The starting design is a nanobody directed at uL29, a protein of the large ribosomal subunit, from the Microgenomates group. All structures and outcomes below come from computer prediction, and none has been checked by experiment.

Target: MKKDLKEIYSKTEKELRDLVKEKREELFRLNLDLRQNKLKNTRSIFNTRKEIARLLTLIREKELVLRQAPPEADRQDKTPKEAKQL

Starting nanobody: QVQLQESGGGLVQAGGSLRLSCTVSGRVGRYTNFGWFRQAAGKGREFVAAMARSTGSTYHTDSVKGRFTISKDSAKNTMYLQMNSLKPEDTAVYYCAHSYLLSISTDEEDYANWGQGTQVTVSS

Residues are numbered sequentially along each chain, without an antibody numbering scheme. The nanobody's CDR3 makes most of the contacts. Its L102 rests against target helix residues L19, K23, E51 and L55, its Y100 lies on target E26 and L30, and its I104 and T106 pair with the target's N-terminal backbone. The acidic D107, E109 and D110 then meet target R43. CDR1 reaches target K11 and L19 through Y31, while CDR2 covers target M1, K3, L5 and E7.

## Round 1: positions 55 and 110

T55S with D110S lowers predicted affinity. Binder D110 forms salt bridges with target K2 and R43 and a hydrogen bond to N47, whereas serine holds no lasting contact. Binder E109 also lets go of R43. The lost charge pairing probably outweighs the new hydrogen bond from binder S55 to target E7.

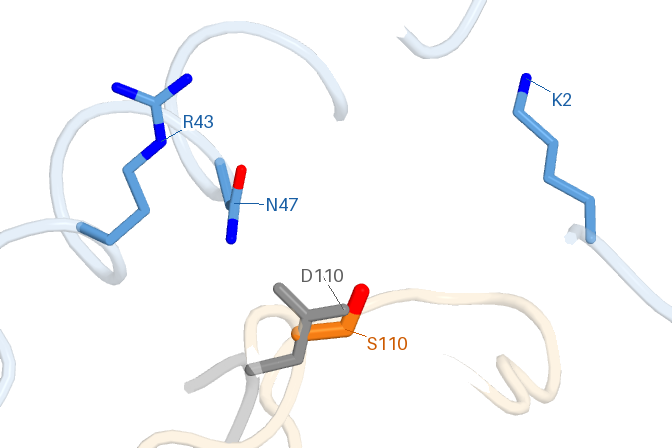
D110S beside target K2, R43 and N47, with the old side chain gray, the new one orange and target residues blue. Dashes in these pictures mark polar contacts in a single prediction; the description keeps to bonds found in a majority of the models.

## Round 2: positions 30, 55, 100 and 102

R30Y, T55D, Y100H and L102G together are predicted to be very damaging. The variant cannot be placed reliably, so only the old contacts offer clues. Glycine removes the leucine lying against the target helices, histidine offers target E26 and L30 a smaller ring, and aspartate brings negative charge toward target E7.

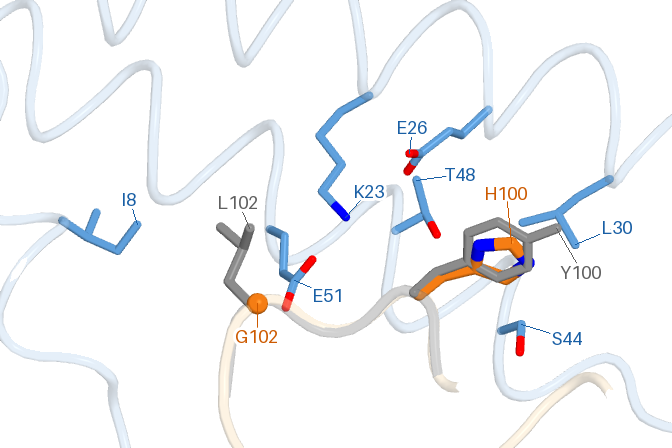
Y100H and L102G laid onto the earlier design's pose, near target K23, E26, L30 and E51.

## Round 3: positions 101, 103 and 109

With L101P, S103V and E109P, predicted affinity is much lower. No dependable binding geometry emerges. Valine cannot reproduce the side-chain hydrogen bond from binder S103 to target D4, proline cannot pair with target R43, and both prolines may distort CDR3.

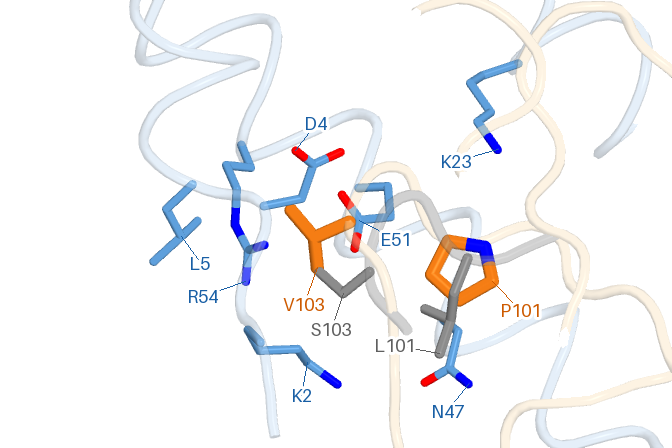
S103V and L101P near target K2, D4, N47 and E51.

## Round 4: positions 27, 102, 105 and 109

The set R27W, L102K, S105L and E109W is predicted to do severe damage. Its placement is uncertain. Removing binder R27 should ease repulsion from target R29, but lysine at 102 puts a charge near target L19, K23 and L55, and tryptophan at 109 forfeits the salt bridge to target R43.

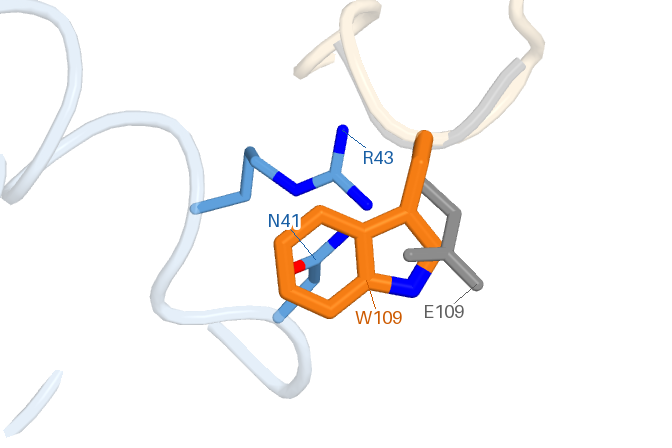
E109W laid onto the earlier design's pose, beside target N41 and R43.

## Round 5: positions 31, 101, 102 and 107

Y31I, L101I, L102Y and D107E sharply reduce predicted affinity. Isoleucine cannot make the hydrogen bond from binder Y31 to target K11, and the other substitutions reshape CDR3 side chains facing target E51 and R43. Without a trustworthy pose, the cause stays unresolved.

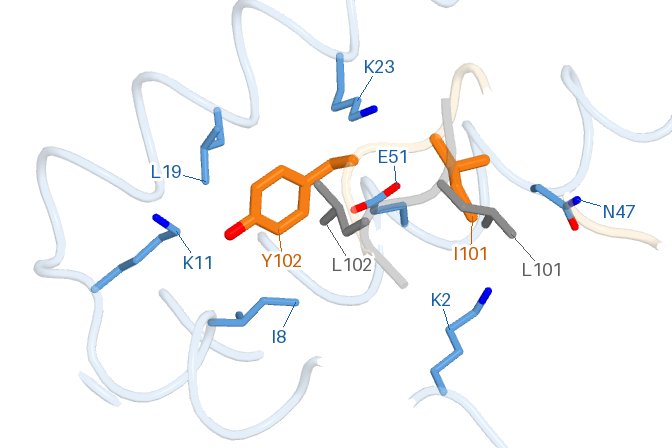
L102Y and L101I near target K2, L19, K23 and E51.

## Round 6: positions 27, 33, 102 and 107

Predicted affinity is lower with R27K, N33R, L102N and D107V. The new contacts cannot be read with confidence. Asparagine at 102 is plausibly a poor partner for target L19 and L55, and valine lacks the charge that pairs binder D107 with target R43. The starting design remains the current lead.

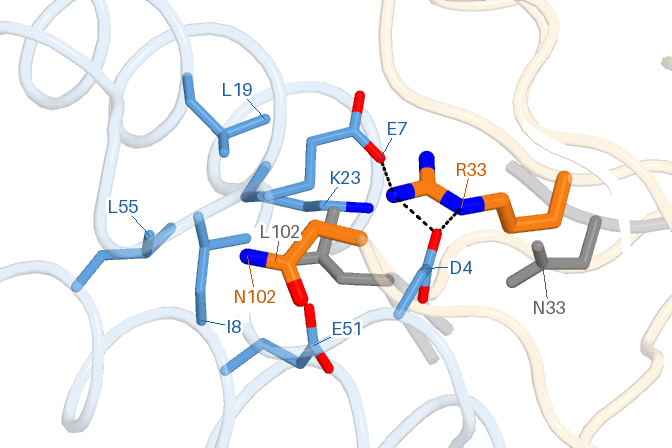
L102N and N33R near target L19, K23, E51 and L55.

## Round 7: positions 32 and 101

T32N with L101E gives much higher predicted affinity. Binder T32 only grazes target E26, while asparagine hydrogen-bonds to it. Binder L101 lies among the polar target residues K2, N47 and E51, where glutamate now forms a salt bridge with K2 and a hydrogen bond to N47. This polar matching appears to outweigh the nearby like charge of E51. Both substitutions enter the current lead.

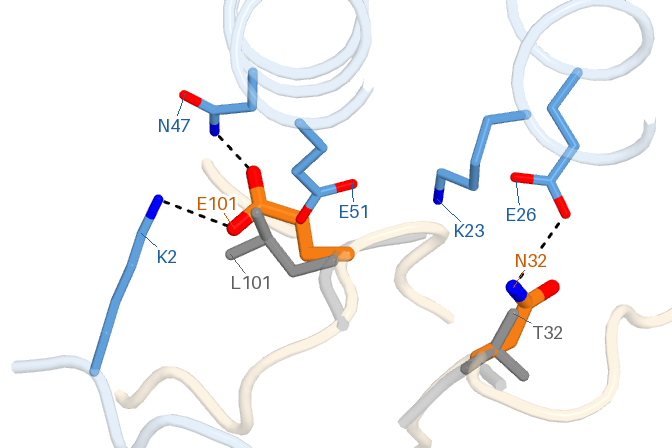
L101E and T32N with target K2, E26, N47 and E51.

## Round 8: positions 55, 59 and 109

T55S, Y59F and E109G are predicted to be advantageous together. The direct contacts do not explain this: binder S55 only brushes target E7, F59 keeps target M1 but leaves K3, and G109 gives up the salt bridge to target R43. Glycine may let CDR3 settle differently, since binder L102 gains a backbone hydrogen bond with target L5 and S103 now packs against target K2. All three are carried forward.

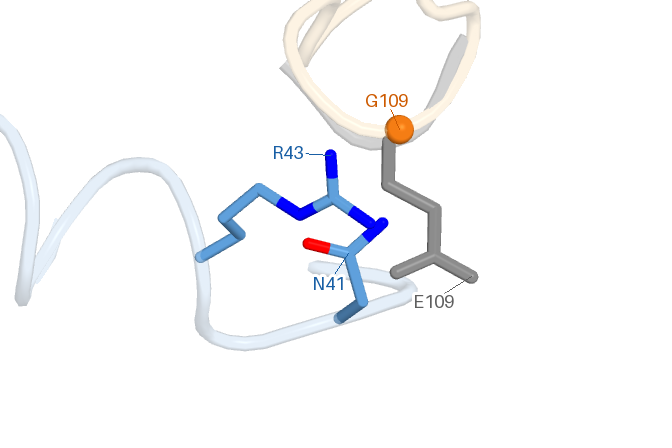
E109G beside target N41 and R43.

## Round 9: positions 52 and 103

A52R with S103W is predicted to be damaging. Arginine reaches beyond the small alanine to form a salt bridge with target E7, and tryptophan trades target K2 for L5 and E51. However, binder E101 loses its salt bridge to K2, and L102 and T106 lose backbone pairing with target L5 and M1. The added bulk seems to loosen the hold on the N-terminus.

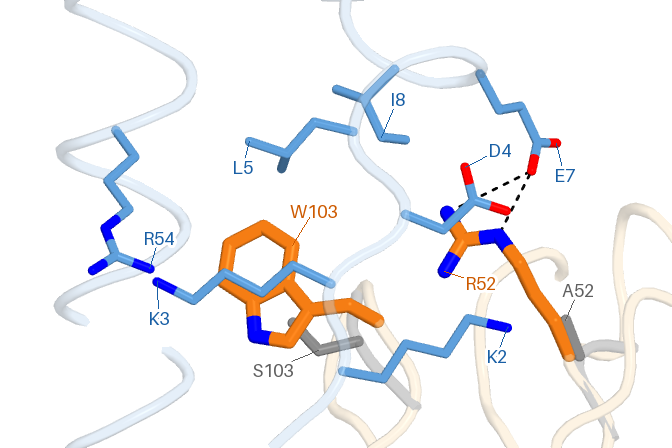
S103W and A52R near target K2, D4, L5 and E7.

## Round 10: positions 52, 54, 103 and 109

Combining A52N, S54P, S103W and G109E leaves predicted affinity far lower. Proline removes the hydrogen bond from binder S54 to target E7, which N52 hardly reaches. The restored E109 makes a backbone hydrogen bond to target N41 without recovering its salt bridge. Binder W103 contacts target K3, E51 and R54, but Y31 loses target E7, I8 and K11, which may add to the cost.

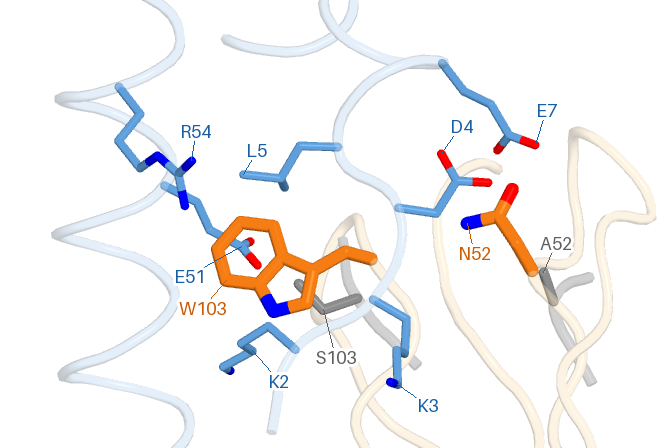
S103W and A52N near target K3, E7, E51 and R54.

## Round 11: positions 55, 102 and 103

S55D, L102Y and S103Y are predicted to be strongly damaging. The pose shifts, and binder D55 finds no stable partner, perhaps repelled by target E7. Binder Y102 exchanges target L19 and K23 for packing against L5 and I8. Although binder Y103 hydrogen-bonds to target N47, E101 loses its salt bridge to target K2.

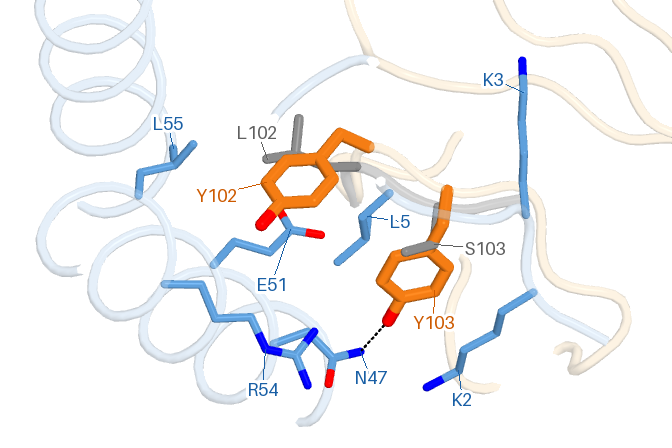
L102Y and S103Y near target K2, L5, N47, E51 and L55.

## Round 12: positions 52 and 102

A52R paired with L102Y lowers predicted affinity. Binder R52 again forms a salt bridge with target E7, while Y102 leaves target L19 and K23 and loses the backbone bond with L5. Binder Y31 and Y100 also lose contact with target K11 and E26, respectively, suggesting that the larger residues disturb their neighbours.

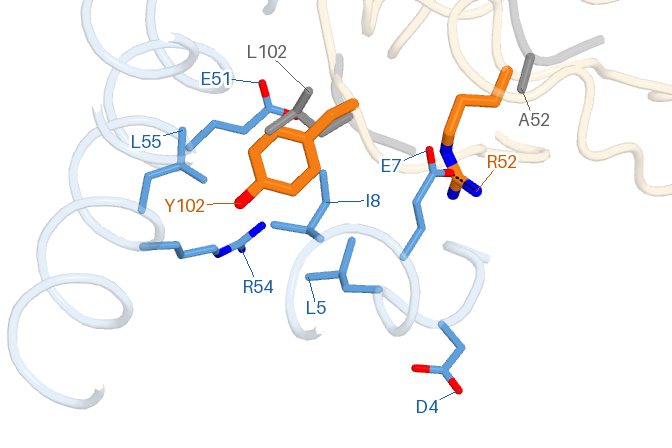
L102Y and A52R near target L5, E7, I8, E51 and L55.

## Round 13: positions 32, 101 and 109

The reversions N32T, E101L and G109E bring a steep fall in predicted affinity. The hydrogen bonds to target E26 and N47 from positions 32 and 101 disappear, as does the latter's salt bridge to target K2. Binder E109 regains target R43, apparently without compensating. This supports the reading of round 7, though it does not separate N32 from E101.

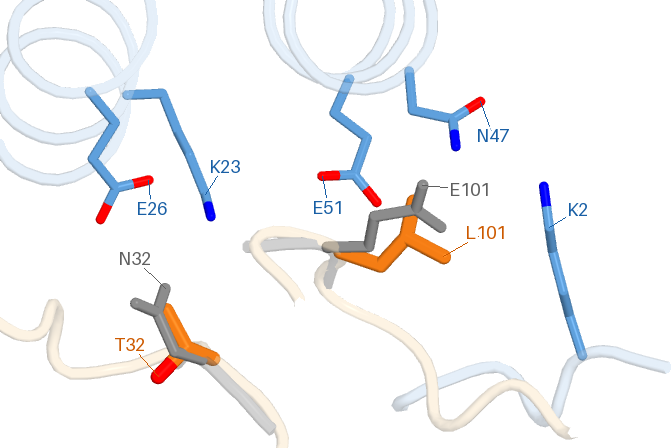
E101L and N32T with target K2, E26, N47 and E51.

## Round 14: positions 32, 52 and 102

Predicted affinity is lower for N32T, A52N and L102Y. Threonine gives up the hydrogen bond to target E26, and binder Y102 again leaves target L19 and K23. New packing of binder N52 against target L5 seems too little to offset these losses.

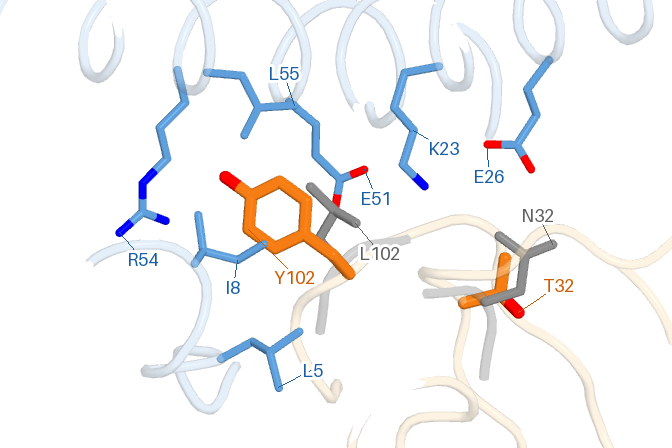
L102Y and N32T near target I8, K23, E26, E51 and L55.

## Round 15: positions 102 and 103

L102Y with S103W is predicted to be highly damaging. Binder Y102 contacts target I8, E51 and L55 but loses L19, K23 and the backbone bond with L5. Binder W103 moves from target K2 to K3, L5 and E51. In this arrangement, the rings apparently fail to replace what leucine and serine provide.

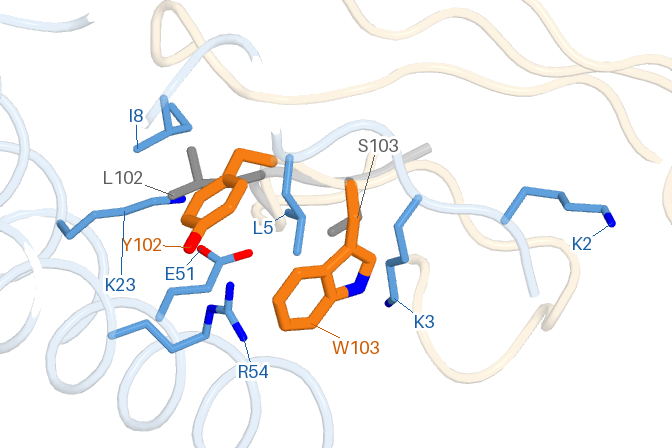
L102Y and S103W near target K3, L5, I8 and E51.

## Round 16: positions 33, 52, 102 and 103

N33T, A52R, L102Y and S103W together give higher predicted affinity. The rings now sit differently. Binder Y102 keeps target L19, adds I8 and hydrogen-bonds to E7, while W103 spreads across target I8, E51, R54 and L55, partly taking over the former role of L102. Binder R52 packs against target L5 and forms a salt bridge with E7.

Every pairing of R52, Y102 and W103 lowers predicted affinity in rounds 9, 12 and 15, so they may depend on one another. Binder T33 makes no persistent target contact and might make room for them, but its role is not isolated. All four are kept.

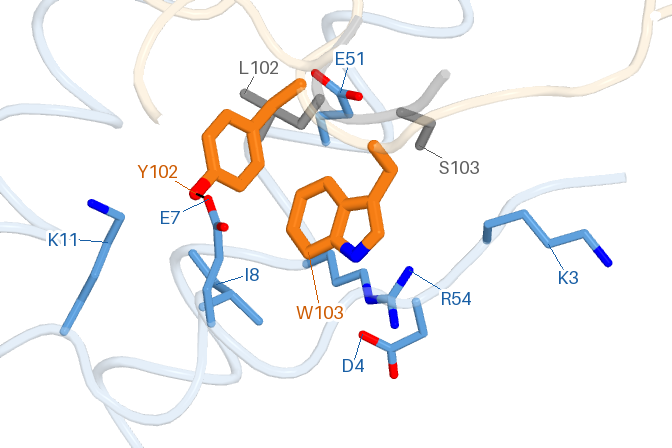
L102Y and S103W near target E7, I8, E51 and R54.

## The final design

The round 16 variant is the best overall, with a confidently modelled interface and much higher predicted affinity than the start. It carries T32N, N33T, A52R, T55S, Y59F, L101E, L102Y, S103W and E109G.

Final nanobody: QVQLQESGGGLVQAGGSLRLSCTVSGRVGRYNTFGWFRQAAGKGREFVAAMRRSSGSTFHTDSVKGRFTISKDSAKNTMYLQMNSLKPEDTAVYYCAHSYEYWISTDEGDYANWGQGTQVTVSS

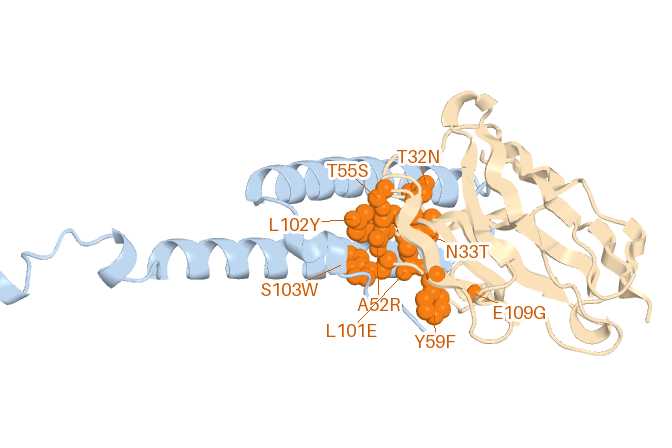
The final complex, with the target pale blue, the binder pale orange and the side chains that differ from the start as orange spheres.

Against this target, the predictions favor a CDR3 that pairs with the N-terminal backbone through positions 104 and 106 and offers acidic side chains at 101, 107 and 110 to target K2 and R43. Acidic target residues suit hydrogen-bond donors, such as binder N32 for E26 and binder R52, S55 and S57 for E7. Binder Y31 and Y100 supply aromatic packing against the helix bearing target L19 and L30.

The hydrophobic patch around target I8, L19 and L55 is best covered by leucine at 102, or by Y102 and W103 accompanied by R52 and T33. The predictions discourage introducing those bulky residues piecemeal. With less certainty, since substitutions always come in groups, they also discourage glycine, lysine or asparagine at 102, aspartate at 55, proline in the contacting loops and removal of the charge at 107 or 110.